# Mutating a minibinder against an ASCH domain-containing protein

The target is an ASCH domain-containing protein from Prevotellaceae.

Target sequence: MKVLTLSIKQKWFDEILAGTKKQEFREIRPNTQKKYCELDEEGYCKEKGGVLIPRHYDAIKFLTGAYTGKRPWALVEVKDARIELVCDENGNNIAYEQDGEPYFEAQAVYELGKVIDKHVKRH

Starting binder sequence: MSDEEEIEKLLVEMARRAAKSESPSQLPSQSKLARLAKLLVKKLSDEEIYEIMKRYFEKYGVSEARFENIYSFFSLLLARERRRLQ

Structure prediction before any mutation:
Amino acid sequence: MKVLTLSIKQKWFDEILAGTKKQEFREIRPNTQKKYCELDEEGYCKEKGGVLIPRHYDAIKFLTGAYTGKRPWALVEVKDARIELVCDENGNNIAYEQDGEPYFEAQAVYELGKVIDKHVKRH
Amino acid sequence: MSDEEEIEKLLVEMARRAAKSESPSQLPSQSKLARLAKLLVKKLSDEEIYEIMKRYFEKYGVSEARFENIYSFFSLLLARERRRLQ
Repeated sequence: MKVLTLSIKQKWFDEILAGTKKQEFREIRPNTQKKYCELDEEGYCKEKGGVLIPRHYDAIKFLTGAYTGKRPWALVEVKDARIELVCDENGNNIAYEQDGEPYFEAQAVYELGKVIDKHVKRH
Repeated sequence: MSDEEEIEKLLVEMARRAAKSESPSQLPSQSKLARLAKLLVKKLSDEEIYEIMKRYFEKYGVSEARFENIYSFFSLLLARERRRLQ
């Protein structure tokens, strides 16, 4: 099983446990492209028919709380994943440059399923 | 395959992909656009590149607005490739 590990604020963690949070959005920056996207041998995001291919994950392990000791976590099914390009108010993609390399503003979108397993503090 | 043949194939492919969808999420391949930019900067000025790309995109029915949006990204690739030649 391929698992993506992410930190999340307590508010959203609680909503995951309650089953009310159905989607997770993660900004894709140049240094996180390979975390969220399939890359070709040249390091570009793979695409099929002009649509970027998300890296495959079966589940997300969400961690919350302070980095001291055992952090609470929830393992959550990923039902579907996609890469969305961010658009301005006119519907145009937003291009930018970092360290001489061009990018589009993008986000990964995960459709969340059931909570598979969890570890939450008692007390 | 010569550079000129590869440029023609890439221009046609990118224009065809752009014409198939007006959706922002269905943009032409970044890696193929990067390859096209690398080939074109060796042969043409930026103005010549703009005109040839516009001609191909128009030929395949791509709206001016969609072409300009794609070209805004492509122009950054051109700048990158010109810096690599210096």

All structures and binding changes here are computed predictions, with no measurement to confirm them.

## Helix 2 beside the target's E47

What happens when the binder takes K32F in helix 2? Predicted binding is greatly improved, and this candidate becomes the best design so far. The lysine has no stable partner, whereas the phenylalanine lies against the target's E47. The binder also shifts: its S29 hydrogen-bonds to E47, and its P24 and Q30 reach the target's L85 and Y103, while its L27 leaves L85 and F104. The benefit may come from this repositioning as well as from the ring itself.

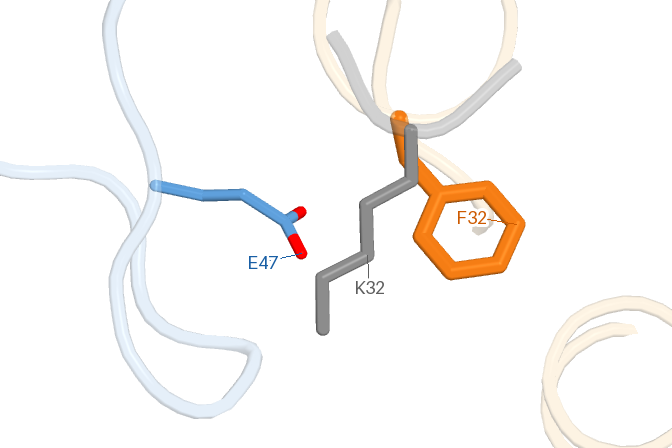
K32F beside the target's E47, with the old binder laid onto the new pose, the old side chain in gray, the new one in orange and the target in blue. Throughout, dashed lines are the polar contacts of just the one model drawn; the text counts only contacts that most of the models share.

## Helix 4 and the target's N92 loop

With F32 in place, how do R66L and R84F in helix 4 fare? Together they bring a large predicted loss. The binder's R66 hydrogen-bonds to the target's N92, which leucine only grazes. Its R84 forms a salt bridge with the target's E42, while phenylalanine finds no lasting contact. Both sites seem to suit polar side chains, though their shares of the loss cannot be separated.

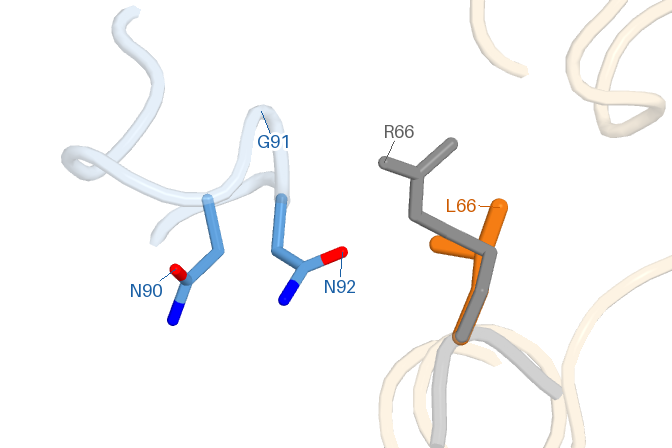
R66L near the target's N90, G91 and N92.

What about R66E with F73Y, on the same helix? This candidate ranks far worse. Glutamate loses the contact with the target's N92, while tyrosine keeps the phenylalanine's partners, the target's A95, P102, Y103 and F104. The pose moves, taking the binder's P24 off the target's L85 and C87. Either mutation could be responsible.

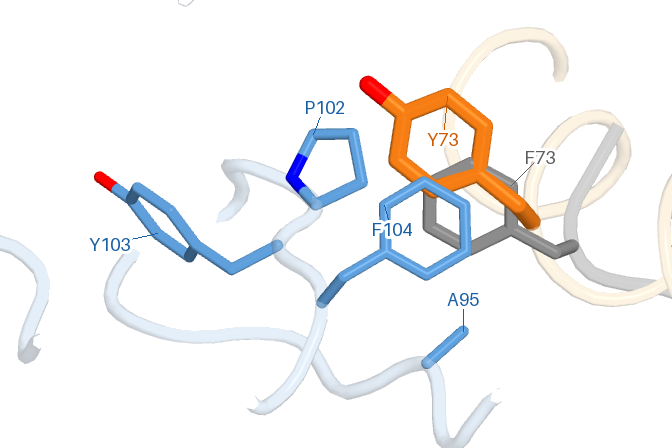
F73Y among the target's A95, P102, Y103 and F104.

What does R66D do alone? It is predicted to be harmful. Aspartate still hydrogen-bonds to the target's N92, but neither it nor the binder's N69 stays packed there, and the binder's P24 leaves the target's L85. Arginine's length or charge may matter beyond the hydrogen bond.

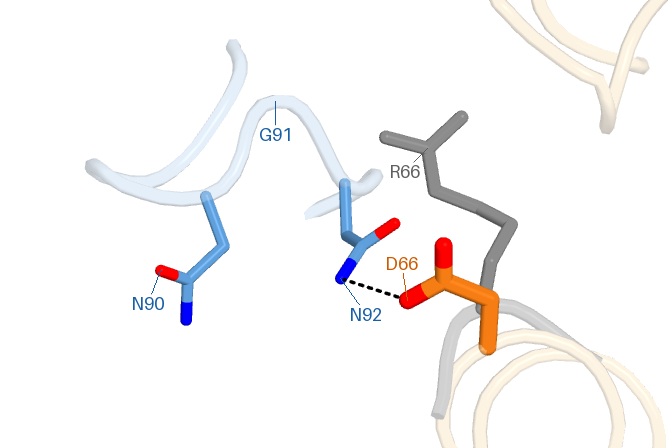
R66D with the target's N90, G91 and N92.

## The target's acidic residues and hydrophobic strands

How does the binder respond to F32Y in helix 2 with R80K in helix 4? Predicted binding is sharply reduced. Beforehand, F32 rests on the target's E47, and R80 forms salt bridges with the target's E42 and E101 while hydrogen-bonding to Y44. Lysine may be unable to serve all three partners, but the candidate cannot be placed reliably, so the cause remains open.

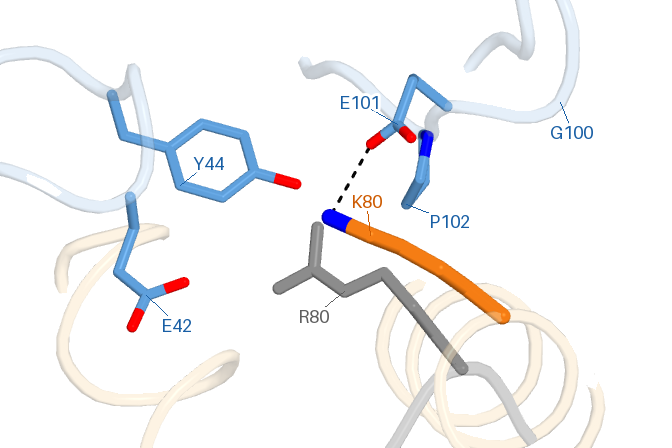
R80K with the target's E42, Y44 and E101.

What comes of pairing K38Y in helix 2 with L77I in helix 4? The pair is predicted to be strongly deleterious. Tyrosine removes the charge that K38 offers the target's E42, and isoleucine reshapes a side chain that lies on the target's Y44 and P102. No trustworthy complex emerges to show which matters more.

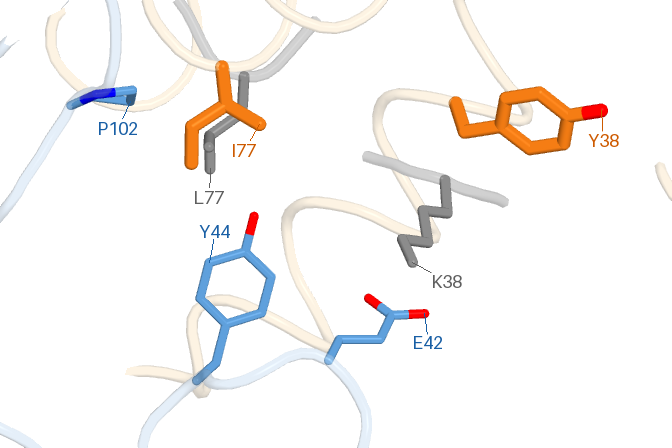
L77I and K38Y with the target's E42, Y44 and P102.

What is the effect of F73I in helix 4? It gives a predicted loss. Isoleucine touches the same target residues as the ring, A95, P102, Y103 and F104, but the binder's Q30 loses its hydrogen bond to the F104 backbone. A smaller, branched side chain probably covers this hydrophobic patch less closely.

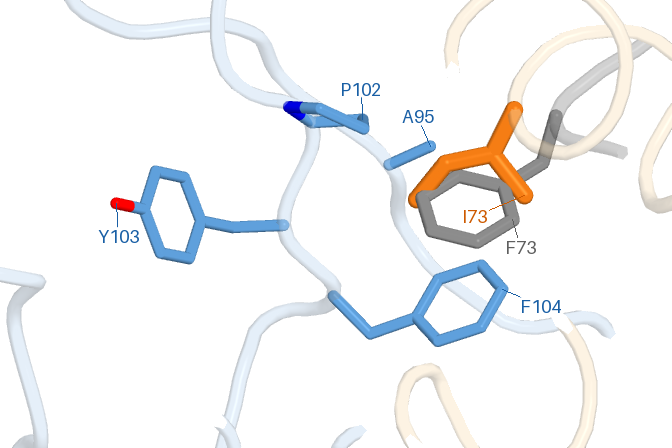
F73I against the target's A95, P102, Y103 and F104.

## Helix 1, the following loop and helix 2

Where does R17A in helix 1 with Q30P in helix 2 rank? It ranks far worse than the best design so far. Alanine cannot keep R17's salt bridge to the target's E47. Proline replaces a glutamine that contacts the target's Y44, Y103 and F104, and it also constrains the backbone. The modelled placement is too uncertain to reveal new contacts.

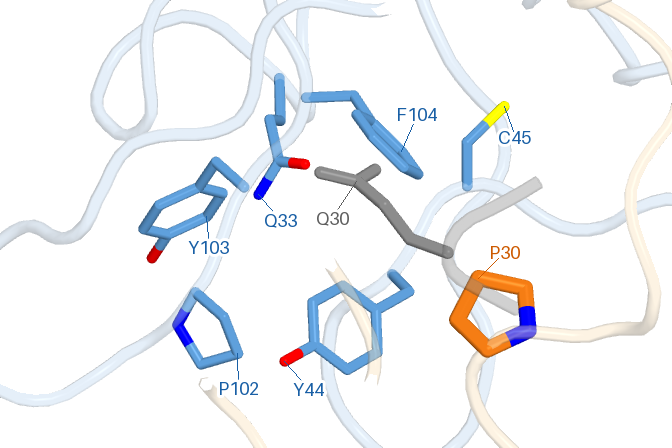
Q30P near the target's Y44, Y103 and F104.

And R17Y by itself? The result is a large predicted loss, with no dependable binding arrangement. Tyrosine is long but uncharged, so this single mutation suggests that the salt bridge from the binder's R17 to the target's E47 matters, although the ring's bulk could also interfere.

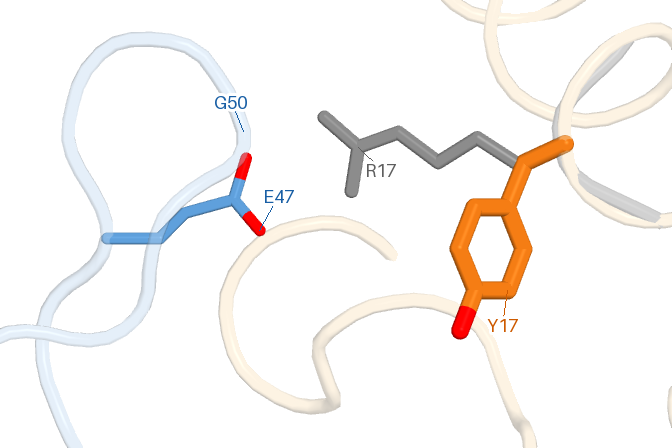
R17Y near the target's E47 and G50, with the variant laid onto the earlier design's pose.

What if R17K comes with P24N in the following loop? Predicted binding is reduced. Lysine retains the salt bridge to the target's E47. Asparagine keeps the proline's contacts with the target's L85 and C87, adding E84 and a hydrogen bond to the L85 backbone. Meanwhile, the binder's A34 replaces K38 in packing against the target's E42. These contacts do not explain the decline.

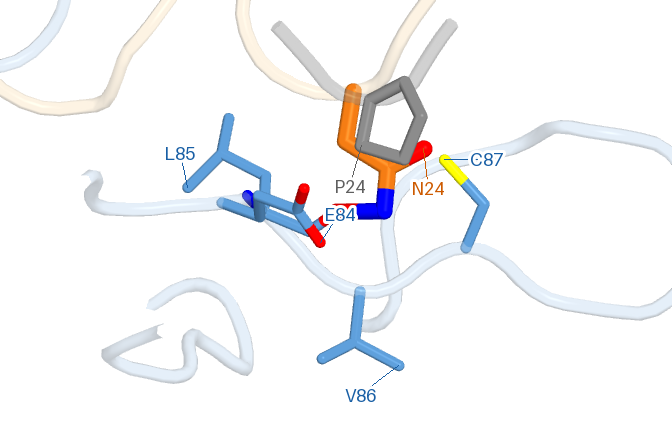
P24N beside the target's E84, L85, V86 and C87.

How does F32E in helix 2 compare? It is predicted to be very harmful. Glutamate still touches the target's E47, but now sets one negative charge beside another. The binder's R17 loses its salt bridge to E47 and its S29 loses a hydrogen bond there, so repulsion plausibly unsettles the whole cluster.

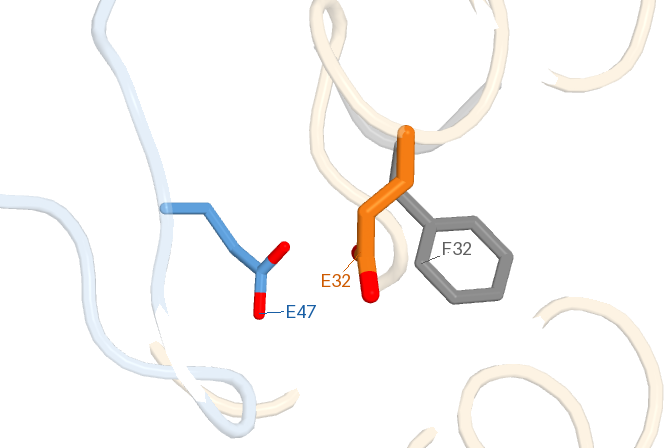
F32E next to the target's E47.

## Around the target's F104, N92 and N93

What does F73L do in helix 4? Predicted binding is greatly reduced. Leucine holds on to the target's A95 and F104 but misses P102 and Y103, both of which phenylalanine reaches. Together with the milder predicted loss for isoleucine, which touches all four, this suggests that broad coverage of the patch counts.

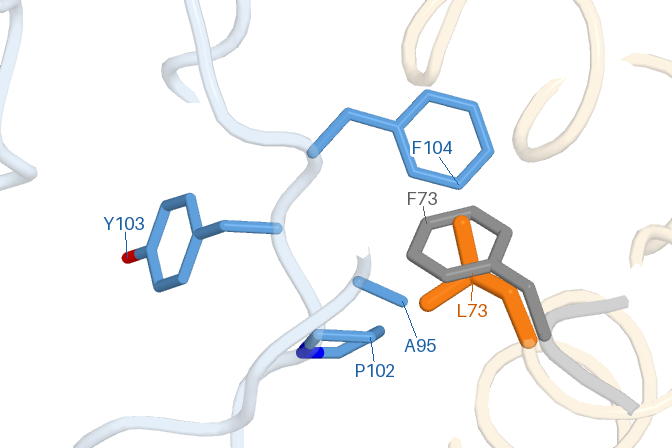
F73L with the target's A95, P102, Y103 and F104.

How do L33I in helix 2 and N69L in helix 4 work together? They rank worse. Each keeps its target partner, F104 and N92 respectively. Elsewhere, the binder gains a hydrogen bond to the target's N93 and a salt bridge to E41, but gives up contacts with L85 and A95 and a hydrogen bond to Y44. This mixed exchange singles out neither mutation.

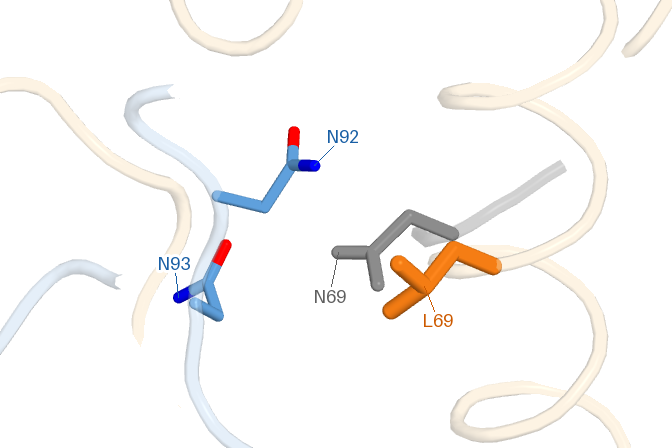
N69L beside the target's N92 and N93.

What about L27Y in the binder's loop? It is predicted to be deleterious. Leucine and tyrosine both sit against the target's N93, so the contacts offer no clear reason.

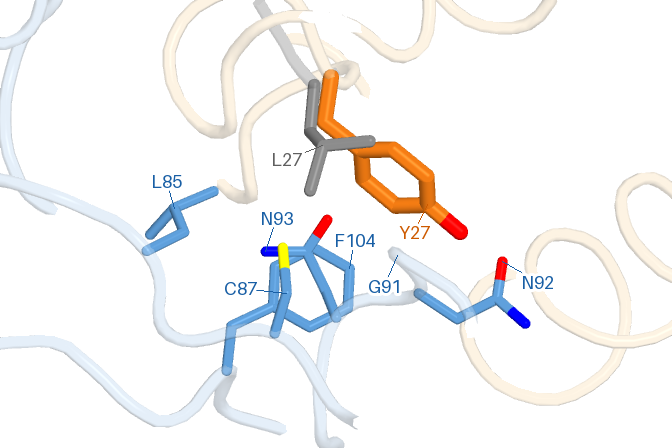
L27Y with the target's N93 and nearby L85, C87 and F104.

## The target's E47 and E42

What follows from S29L, just before helix 2? A large predicted loss follows. Serine hydrogen-bonds to the target's E47, whereas leucine has no consistent partner. The binder shifts, making new backbone hydrogen bonds through its loop, while its L27 and Q30 come away from the target's N93 and Y103. The small polar serine may help set the loop's position.

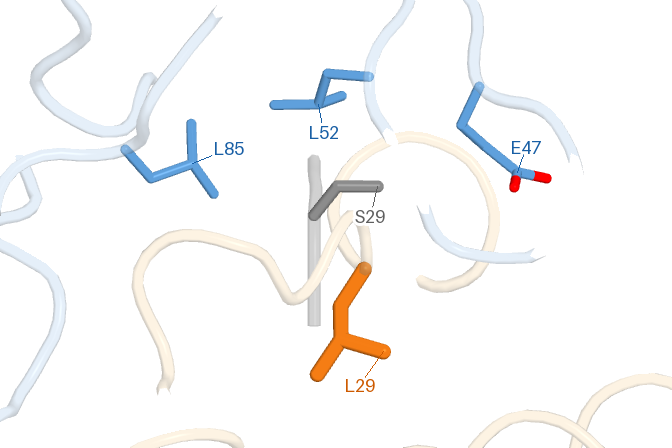
S29L with the target's E47, L52 and L85.

How does K38N in helix 2 fare? It ranks far worse. The lysine both lies against the target's E42 and pairs with its charge. Asparagine is shorter and neutral, a likely reason for the result, although the candidate yields no reliable complex to inspect.

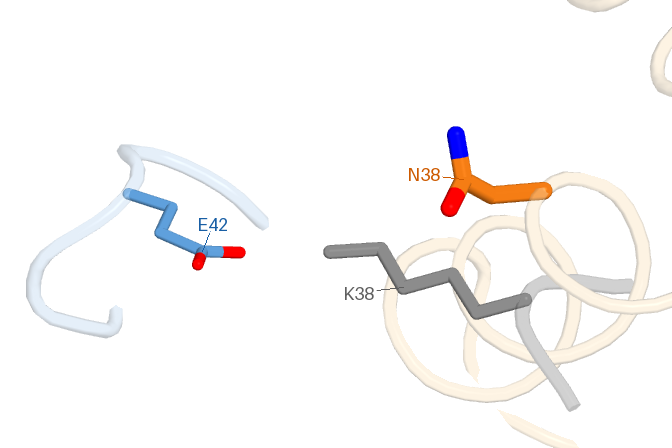
K38N with the target's E42.

## Helices 2 and 4 around the target's Y44 and P102

What happens with Q30A in helix 2 and L76R in helix 4? The pair is predicted to be beneficial, and both mutations join K32F in the best design so far. Arginine turns leucine's simple contact with the target's E97 into a salt bridge and still rests on P102. Alanine keeps the target's Y44 but gives up Y103 and F104, including a backbone hydrogen bond. The new charge pair is a plausible contributor, but neither mutation is tested alone.

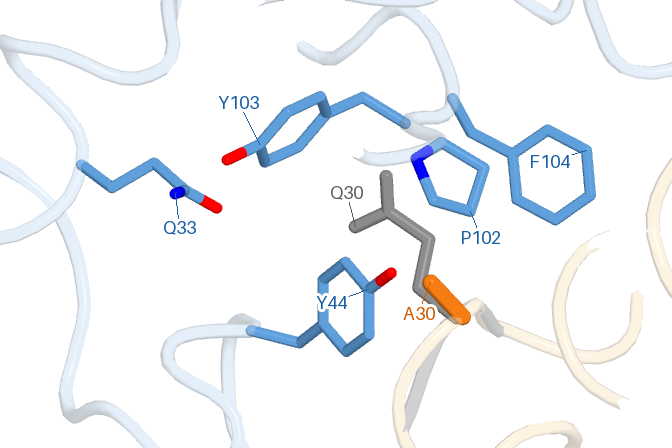
Q30A near the target's Y44, P102, Y103 and F104.

On that background, what does L77M in helix 4 do? Predicted binding is reduced. Methionine meets the target's Y44 and P102 just as leucine does, leaving the difference unexplained by contacts. Its greater flexibility might carry a cost.

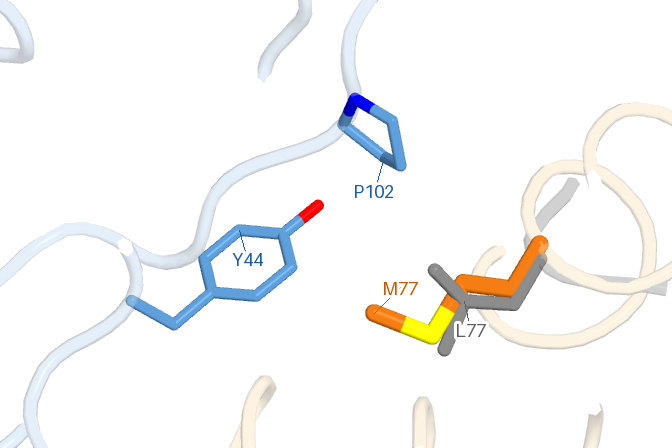
L77M against the target's Y44 and P102.

## The whole interface

The best design overall carries K32F, Q30A and L76R. Its predicted binding is far better than the starting design's, and its interface is modelled with confidence.

Final binder sequence: MSDEEEIEKLLVEMARRAAKSESPSQLPSASFLARLAKLLVKKLSDEEIYEIMKRYFEKYGVSEARFENIYSFFSRLLARERRRLQ

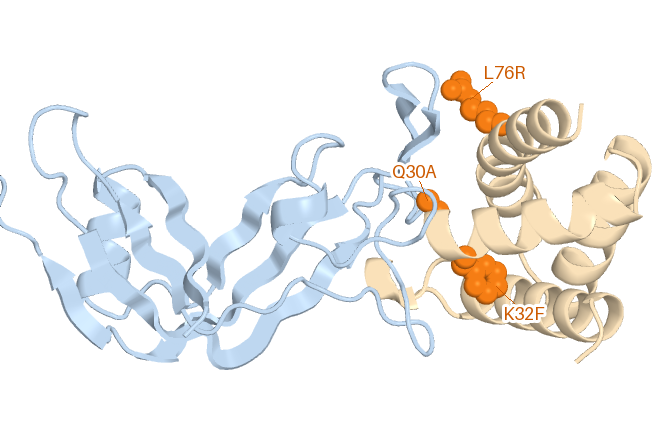
The final complex, with the target in pale blue, the binder in pale orange and the side chains that differ from the start as orange spheres.

What does this target want from a binder? The predictions favor long, positively charged side chains facing its glutamates: the binder's R17 toward E47, K38 and R84 toward E42, R80 toward E42 and E101, and R76, introduced alongside A30, toward E97. They also favor hydrogen bonds from the binder's small S29 to the target's E47 and from its long R66 to the target's G91 and N92.

For packing, the predictions favor phenylalanine at binder position 73, over the target's P102, Y103 and F104, and at position 32, against E47. Leucine is preferred at binder position 77, on the target's Y44 and P102, and at position 27, on N93.

They argue against an acidic residue at binder position 32 or 66, removing the charge at 17 or 38, trading the ring at 73 for an aliphatic side chain, and putting a bulky hydrophobic residue at 29. Even mutations that keep the same target partners can reduce predicted binding.